The target was a phage tail assembly protein, with this sequence: MVKIKNKIKCKKDDKDIEISEINITKDMLCPKHLLEAEKEFLLMGGIFPQGGMEESRHYLTILATKILNCSYDDLVEKLSGSEFLEVTNQVKGLFDGLGLEALVSKILEKQS

The starting binder was an antibody Fv, with these heavy (H:) and light (L:) chains, each numbered sequentially: VH: EVTLKESGPALVKPTQTLTLTCTFSGFSLSKFRTGVGWIRQPPGKALEWLANIYSNDYKSYNPSLKNRLTISKDTSKNQVVLTMTNMDPVDTATYYCARLYSLRYDVWGQGTMVTVSS VL: DIQMTQSPSSLSASVGDRVTITCLASEDIEGYLAWYQQKPGKAPKLLIYAADKLQSGVPSRFSGSGSGTDYTLTISSLQPEDFATYYCQQSSTLEQTFGGGTKVEIK

Backbone model:
Amino acid sequence: MVKIKNKIKCKKDDKDIEISEINITKDMLCPKHLLEAEKEFLLMGGIFPQGGMEESRHYLTILATKILNCSYDDLVEKLSGSEFLEVTNQVKGLFDGLGLEALVSKILEKQS
Amino acid sequence: EVTLKESGPALVKPTQTLTLTCTFSGFSLSKFRTGVGWIRQPPGKALEWLANIYSNDYKSYNPSLKNRLTISKDTSKNQVVLTMTNMDPVDTATYYCARLYSLRYDVWGQGTMVTVSS
Amino acid sequence: DIQMTQSPSSLSASVGDRVTITCLASEDIEGYLAWYQQKPGKAPKLLIYAADKLQSGVPSRFSGSGSGTDYTLTISSLQPEDFATYYCQQSSTLEQTFGGGTKVEIK
């Protein structure tokens, strides 16, 4: 759980809310989030690092926006550097023990 | 304050190569989600996208013009350069550069009119 | 490539009117759509991005909506300064496409 100094705006059940804590867990992740984040990253001219998608802080940030239903600008402008690293580390941790690393590797092979 | 300004020749003869420079300030082309695009507009006509260049040097081109276009950047000079070969009178247009930020052109230059004639 | 069909090509309206402009994409663009305003002799100005998000500094009388292939720009109460040409732009692929434009003339 990451306590954040500046609240970020999220949409939950079609309502705007502000949150002061971020806790990204495996049960919040949907396949749709992964696919939408991948598309958005590529459309912005992103190139995945050789170690996989989870090694890109930019991709992890976009994935966080899909999971939290918040804006990219809120995450990069309102969070401190340490808060940002903690949040994106939570997102990166979602790839551990889920078998997603193998899927991500196959996506990178098709991207080339 | 973010600004962009186009520079280049106002008149080009048919078959010549056009080189346009976009000089910008107030932002860095080193950040993800940031790029510069070129868009043209013939007199009285619609906007037509030409090319994008992103902070990671990825490039995309209008497929109907791809063989004629080259885009490059010099991050240390805050410049983006567009080259268009084999100019024709139909390429007469106002040429704009614009900051590409998260899939939208949020700040535009004033544009430069390029006339292609003998 | 994705074609954008904008309608109407022109319209006339009075100050205070509600104005609606539409863009139809040749395929699903998943909300990756922006709207621009251009006044004669000026560069375009961004109004709406991601289909429905208002750009900073743009009056709240402008709004965007739509999904899939069908998108709409609405001006809730037309002002004299809204006399301009409006363009949509899709960015659902690496190839950008603008609509043909809609000229709004004030009666």

All structures and binding effects described here were computed, and none was tested by experiment.

The first trial paired H:S102D with L:L94R, and per the model it probably enhanced recognition of the target greatly. In CDR-H3, H:S102 had only brushed the target's M44 (target residues carry no prefix), and the aspartate landed near the like charge of E40. In CDR-L3, leucine had rested against L43, which arginine merely grazed. Although L:S92 gained a hydrogen bond to K39, the contacts did not explain so large a gain. Both replacements entered the running best.

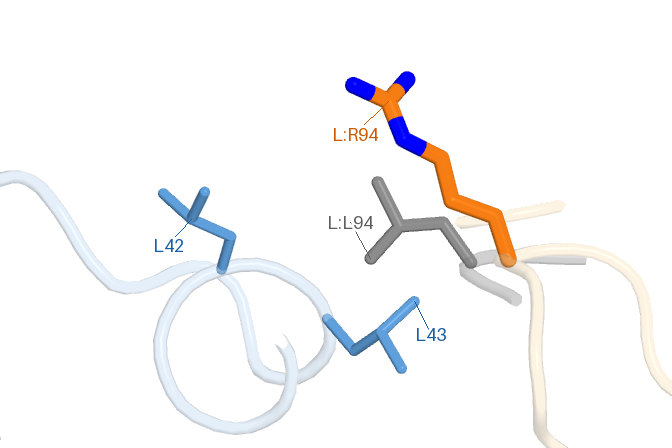
L:L94R is shown beside target L42 and L43, with the old side chain gray, the new one orange and the target's residues blue. Here and below, any dashes link polar atoms that lie close in one sampled model; the text goes by what most predictions agree on, which may be fewer bonds.

Next came L:S92N in CDR-L3, predicted to leave binding about as it was. Serine had hydrogen-bonded to K39 through both backbone and side chain. Asparagine lost the backbone bond but still engaged the lysine, apparently an adequate substitute. The running best kept serine.

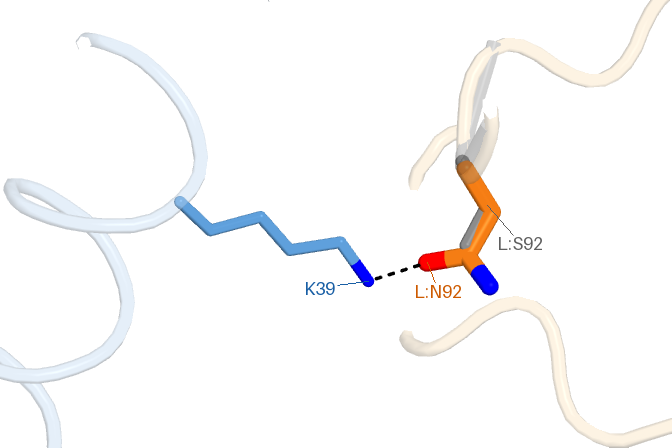
L:S92N is shown with target K39.

The H:R33N variant's affinity was estimated to be higher than that of the running best. This CDR-H1 arginine had lain against M44 and Y72 and formed a salt bridge with D73. Asparagine kept the packing and gave up the bridge, while H:K31 now paired with D73 and leaned on V76, and H:N56 gained a hydrogen bond to the M44 backbone. The shorter side chain may have let its neighbors settle closer to the target. The replacement was carried forward.

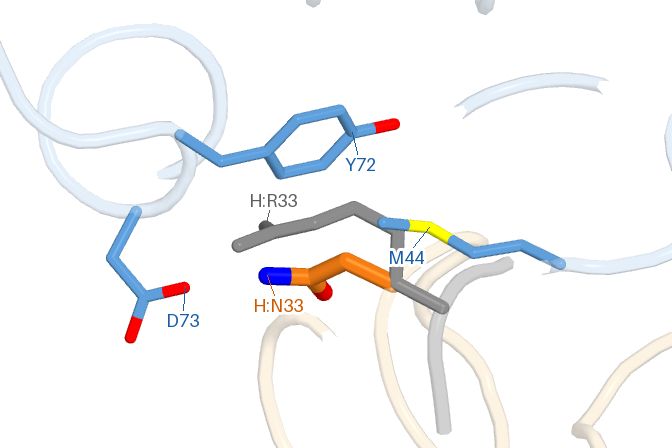
H:R33N is shown with target M44, Y72 and D73.

L:S92N was tried again on this new background and, per the model, probably left recognition intact. Once more asparagine bonded to K39 without the backbone bond that serine had made, and once more serine stayed.

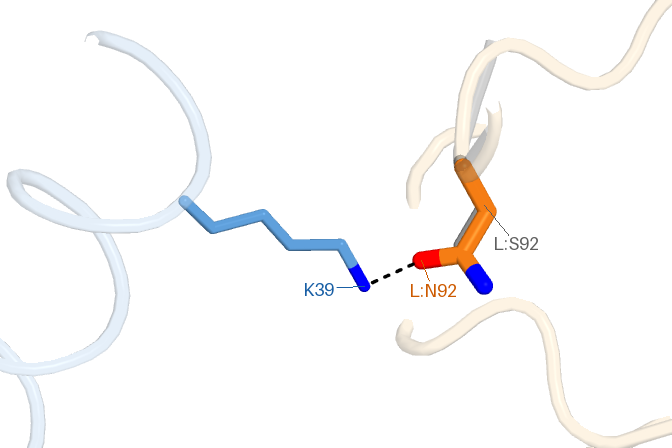
L:S92N appears beside target K39.

L:Q96L, further along CDR-L3, was predicted to make little difference to binding. Neither the polar glutamine nor the nonpolar leucine held a lasting contact with the target, which may be why the chemistry mattered so little. It was not adopted.

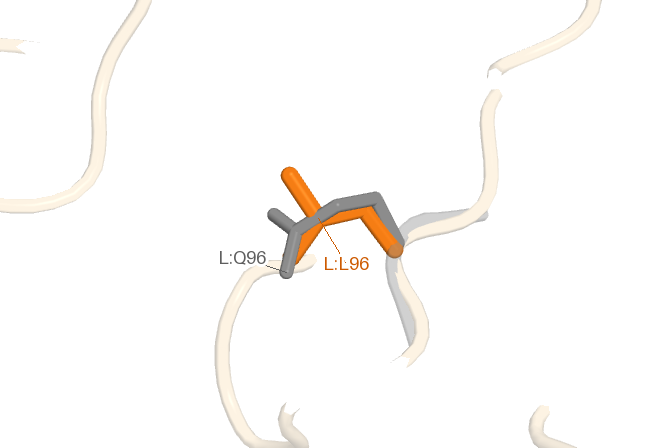
L:Q96L is shown with no target residue near enough to be drawn.

The variant combining H:N56H, H:Y101N, L:S92N and L:T93I had an estimated affinity above that of the running best. In CDR-H2, asparagine had bonded to the backbones of M44 and G45, and histidine kept only the M44 bond. In CDR-H3, H:N101 preserved tyrosine's hydrogen bond to D73 without pressing against it, and H:N33 gained a bond to D73 too. Perhaps removing the ring gave small polar groups better access to that carboxylate. L:N92 still bonded to K39, and L:I93 skimmed L43 as threonine had. No single replacement could take the credit, and all four were carried forward.

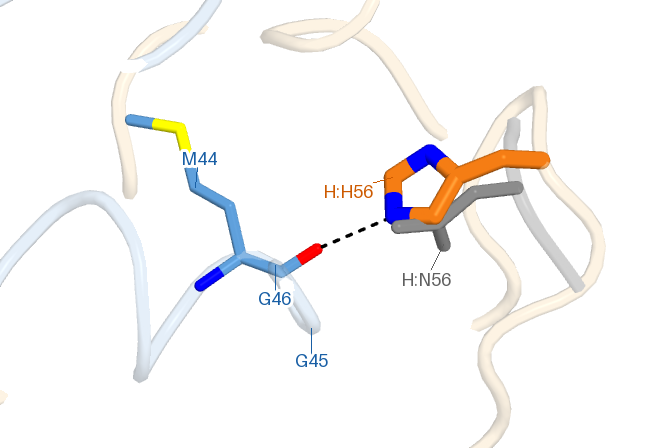
H:N56H is shown with target M44, G45 and G46.

According to the model, H:Y54R probably preserved recognition. Arginine lay against M44 as the CDR-H2 tyrosine had, presumably using its aliphatic stem. H:D102 gained packing with M44, while H:L103 lost its hold on E40 and M44. The running best kept tyrosine.

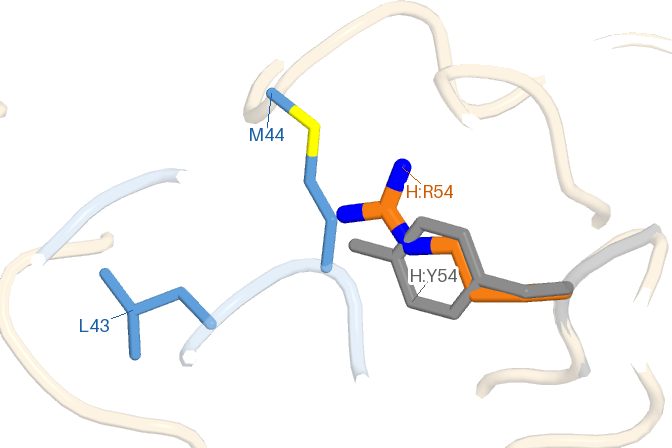
H:Y54R is shown with target L43 and M44.

H:N33L with H:Y58R was predicted to weaken binding sharply. Leucine kept the contacts with M44 and Y72 and added I62, but could not hydrogen-bond to D73. In CDR-H2, H:Y58 had covered M44 and G45, whereas arginine met only G45. H:K31 also left V76, and H:H56 lost its backbone bond. New contacts, from H:L100 to M44 and from L:R94 to the L42 backbone, evidently did not compensate. The pair was dropped.

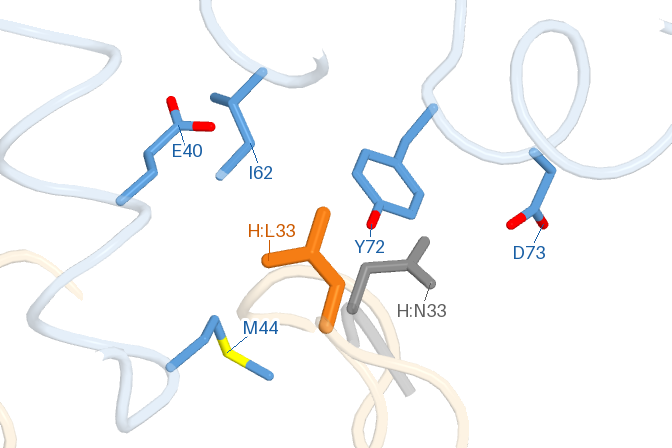
H:N33L is shown among target E40, M44, I62, Y72 and D73.

The H:L103Y variant's affinity was estimated to be lower than that of the running best. This CDR-H3 leucine had nestled against E40, L43 and M44, and tyrosine retained only E40. In CDR-H1, H:F32 lost I62 and H:N33 lost M44. The larger ring probably fitted this stretch of target helix poorly and disturbed the packing nearby. Leucine stayed.

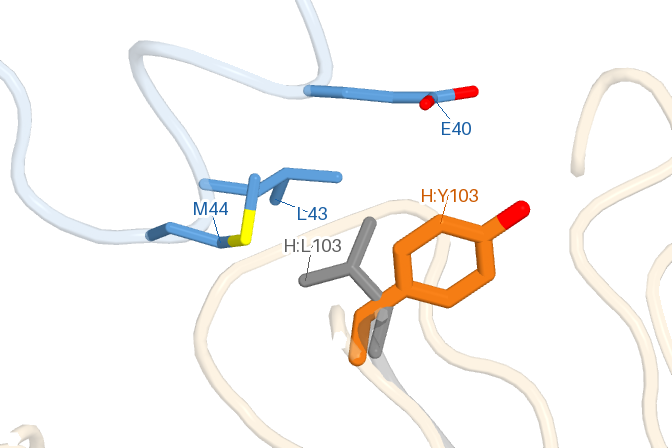
H:L103Y is shown with target E40, L43 and M44.

Per the model, H:D102E together with L:E30D probably impaired recognition. The longer H:E102 packed against Y72 and bonded to its backbone, where aspartate had only brushed M44 and Y72, and L:K53 gained a bond to N69. In CDR-L1, however, shortening L:E30 broke its salt bridge with K39. That suggested the acid needed reach as well as charge, though the two replacements were not separated. Neither was kept.

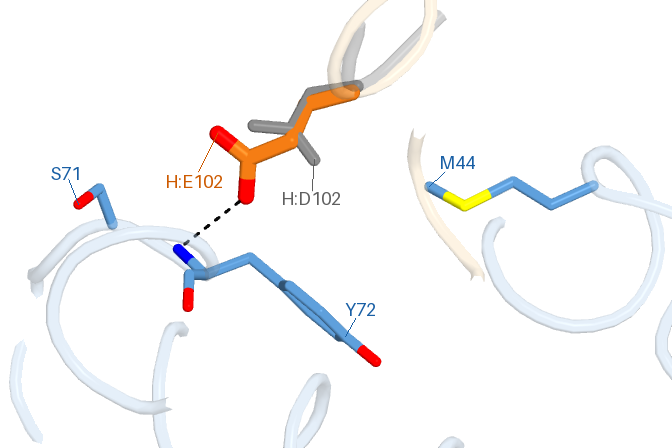
H:D102E is shown with target M44, S71 and Y72.

The set H:H56F, H:L103N, L:E30Q and L:N92D was computed to weaken binding greatly. Phenylalanine lost histidine's bond to the M44 backbone, and polar H:N103 retained just a glancing contact with L43. K39 lost both its salt bridge from L:E30 and its hydrogen bond from L:N92. The whole binder shifted on the target, so the damage could not be traced to one position. The set was discarded.

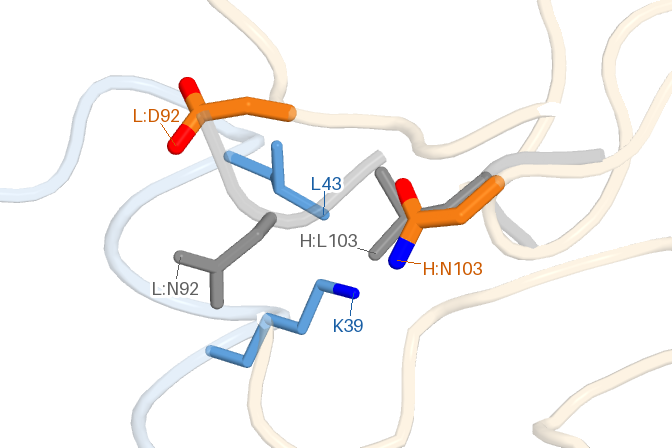
H:L103N and L:N92D are shown with target K39 and L43, the old binder superimposed on the new pose.

For H:N33R, H:H56S, H:Y58I and L:R94L together, estimated affinity was far below that of the running best. Arginine reclaimed its salt bridge with D73 while H:K31 lost D73 and V76, reversing the exchange seen with H:R33N. H:S56 bonded to the backbone of G45 instead of M44, and H:I58 lay against G45 and I47, having left M44. The restored leucine packed against L43 again, but that did not rescue the combination, and none of it was retained.

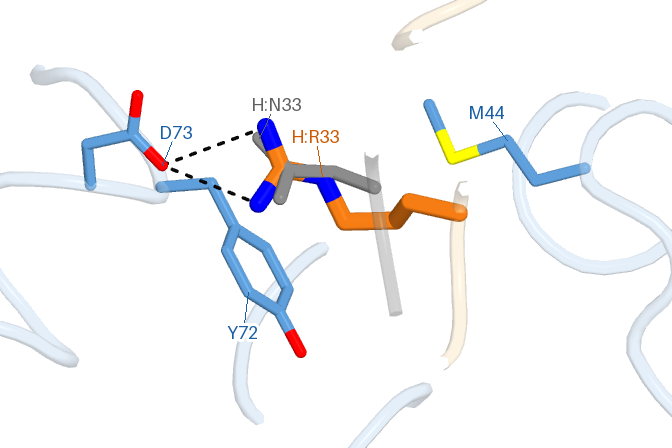
H:N33R is shown with target M44, Y72 and D73.

In the model, H:N33R, H:Y58L, L:I93T and L:R94P probably impaired recognition severely. Arginine again paired with D73, and this time H:N101 lost its bond there, hinting that the long side chain competed with the aspartate's other partners. H:L58 reached G45 but not M44, H:H56 lost its backbone bond, and H:K31 left V76. In CDR-L3, threonine stayed at the fringe of L43, while proline sat more closely against it than arginine had. The running best was unchanged.

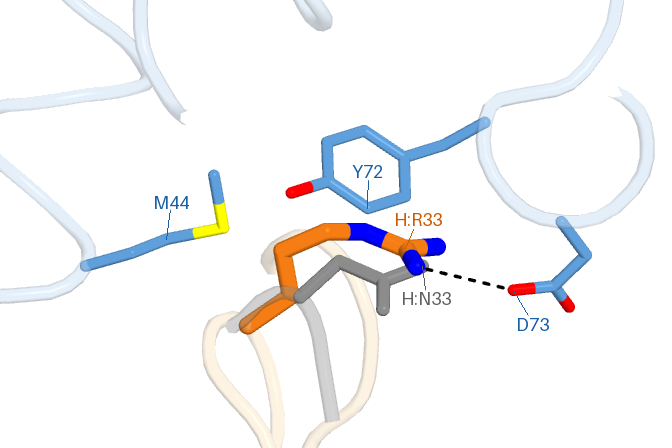
H:N33R appears beside target M44, Y72 and D73.

The combination of H:N33R, H:Y54S, H:Y58N and L:Y32D was predicted to weaken binding by a wide margin. No reliable placement on the target emerged, so only the old contacts could be read. H:Y54 and H:Y58 had both rested on M44, and L:Y32 had packed against K39 and E40 while hydrogen-bonding to E40. Losing these rings plausibly removed much of the packing surface, and an aspartate near E40 might have been repelled. All four were set aside.

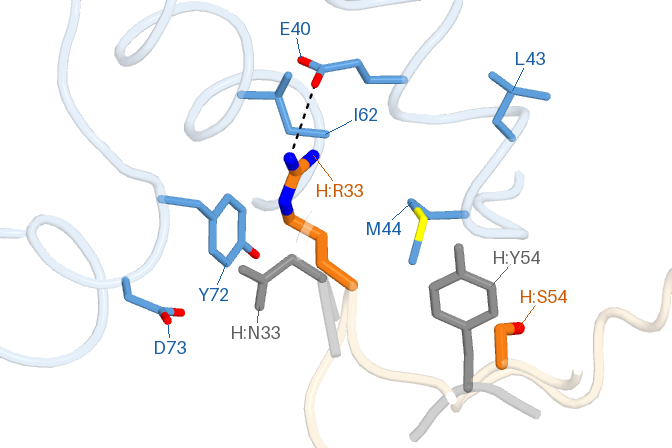
H:N33R and H:Y54S are shown with target E40, L43, M44, I62, Y72 and D73.

The variant carrying H:N33G, H:T34V, H:H56S and H:Y105F had a much lower estimated affinity than the running best. With no side chain, H:G33 gave up Y72 and D73 and scarcely met M44. H:S56 hovered by M44 and G45 without histidine's hydrogen bond. H:F32 picked up Y72, but H:N101 lost D73 and H:K31 lost V76. Heavy-chain positions 34 and 105 had no stable target contact before or after, although they could have affected loop shape. Nothing was carried forward.

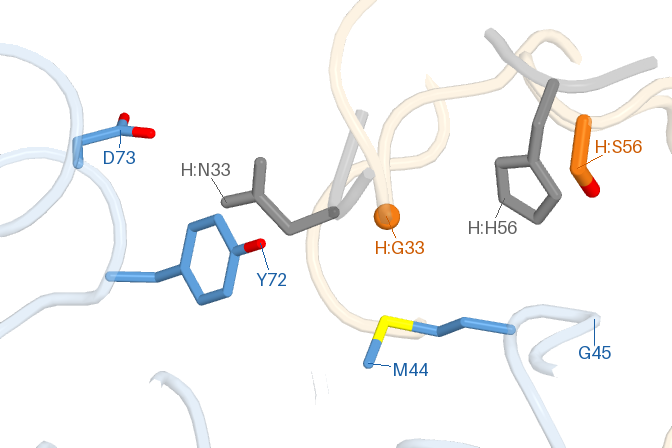
H:N33G and H:H56S are shown with target M44, G45, Y72 and D73.

Per the model, H:Y58K with L:N92V probably impaired recognition. Lysine kept G45 and lost M44, as arginine, isoleucine and leucine had. Valine, lacking a polar side chain, packed against K39 and bonded to it through its own backbone. H:H56 gained contacts with G45 and L:R94 bonded to the L42 backbone, while H:K31 slipped off V76. The missing ring over M44 was a plausible cause, and the pair was not kept.

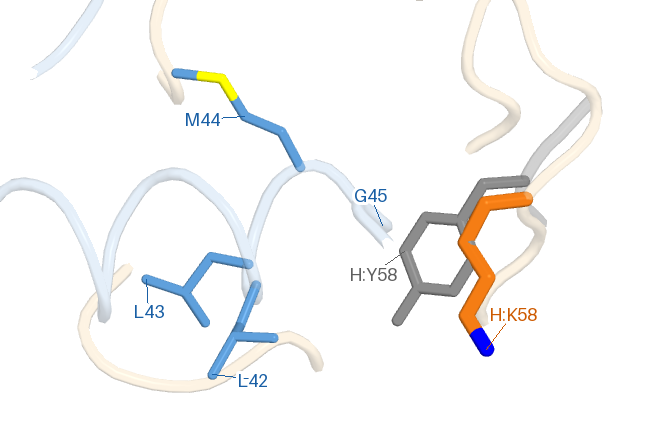
H:Y58K is shown with target L42, L43, M44 and G45.

H:Y58F, alone in CDR-H2, was predicted to leave binding essentially as it was. Phenylalanine covered both M44 and G45, just as tyrosine had, and L:R94 gained a bond to the L42 backbone. This suggested that the ring did the work here and the hydroxyl was dispensable. Tyrosine remained in the running best.

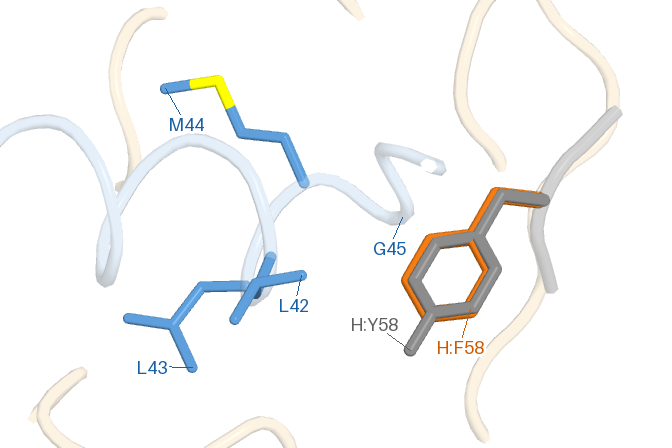
H:Y58F is shown with target L42, L43, M44 and G45.

With H:N33G, H:H56S, H:Y58V and H:D102T, affinity was estimated to be lower than that of the running best. Glycine again surrendered Y72 and D73, and valine reached only G45. Serine kept the M44 backbone bond this time, and threonine packed against M44 and Y72, which aspartate had only grazed. But H:K31 lost its D73 salt bridge, H:F32 lost I62 and H:L103 lost M44, and the losses apparently outweighed the gains. These replacements were dropped.

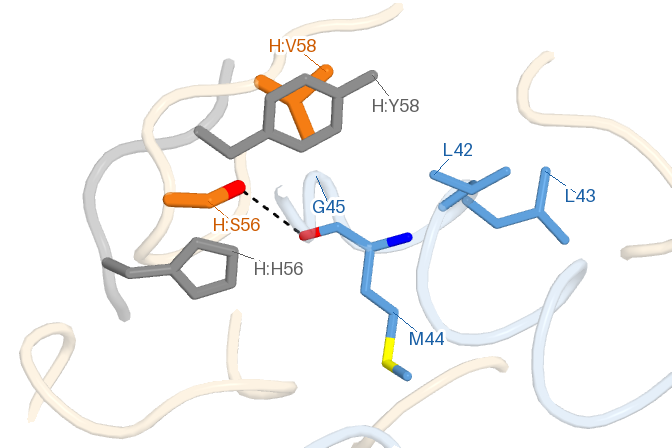
H:Y58V and H:H56S are shown with target L42, L43, M44 and G45.

The best design overall was therefore the one from the sixth trial, carrying H:R33N, H:N56H, H:Y101N, H:S102D, L:S92N, L:T93I and L:L94R. It was predicted to bind far better than the start, and its interface was modeled with confidence.

Its sequence was: VH: EVTLKESGPALVKPTQTLTLTCTFSGFSLSKFNTGVGWIRQPPGKALEWLANIYSHDYKSYNPSLKNRLTISKDTSKNQVVLTMTNMDPVDTATYYCARLNDLRYDVWGQGTMVTVSS VL: DIQMTQSPSSLSASVGDRVTITCLASEDIEGYLAWYQQKPGKAPKLLIYAADKLQSGVPSRFSGSGSGTDYTLTISSLQPEDFATYYCQQSNIREQTFGGGTKVEIK

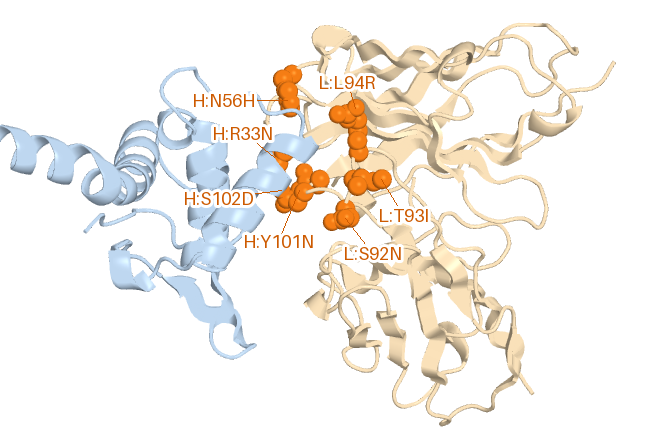
The final complex is shown with the target pale blue, the binder pale orange and the side chains that differ from the start as orange spheres.

What the predictions favored, first, was close packing around the target's M44. H:F32, never itself replaced, lay against F41, M44, G46, H58 and I62. Leucine suited heavy-chain position 103 better than tyrosine, and at position 58 only the aromatic tyrosine and phenylalanine covered both M44 and G45. Nearby, H:Y54 tolerated arginine, and H:H56 supplied a hydrogen bond to the M44 backbone.

They also favored well-placed partners for the target's charges. D73 was served by the compact amides of H:N33 and H:N101 and by H:K31, which also reached V76 and E77. K39 was met by the long acid L:E30 and by serine or asparagine at light-chain position 92, with L:Y32 spanning K39 and E40. H:D102 and L:R94 were favored as a pair, for reasons the contacts left unclear.

The clearest things to avoid were arginine at heavy-chain position 33 and tyrosine at 103, since single replacements isolated both. Combined replacements also argued, less directly, against glycine or leucine in place of H:N33, against removing the ring of H:Y58, and against shortening or neutralizing L:E30.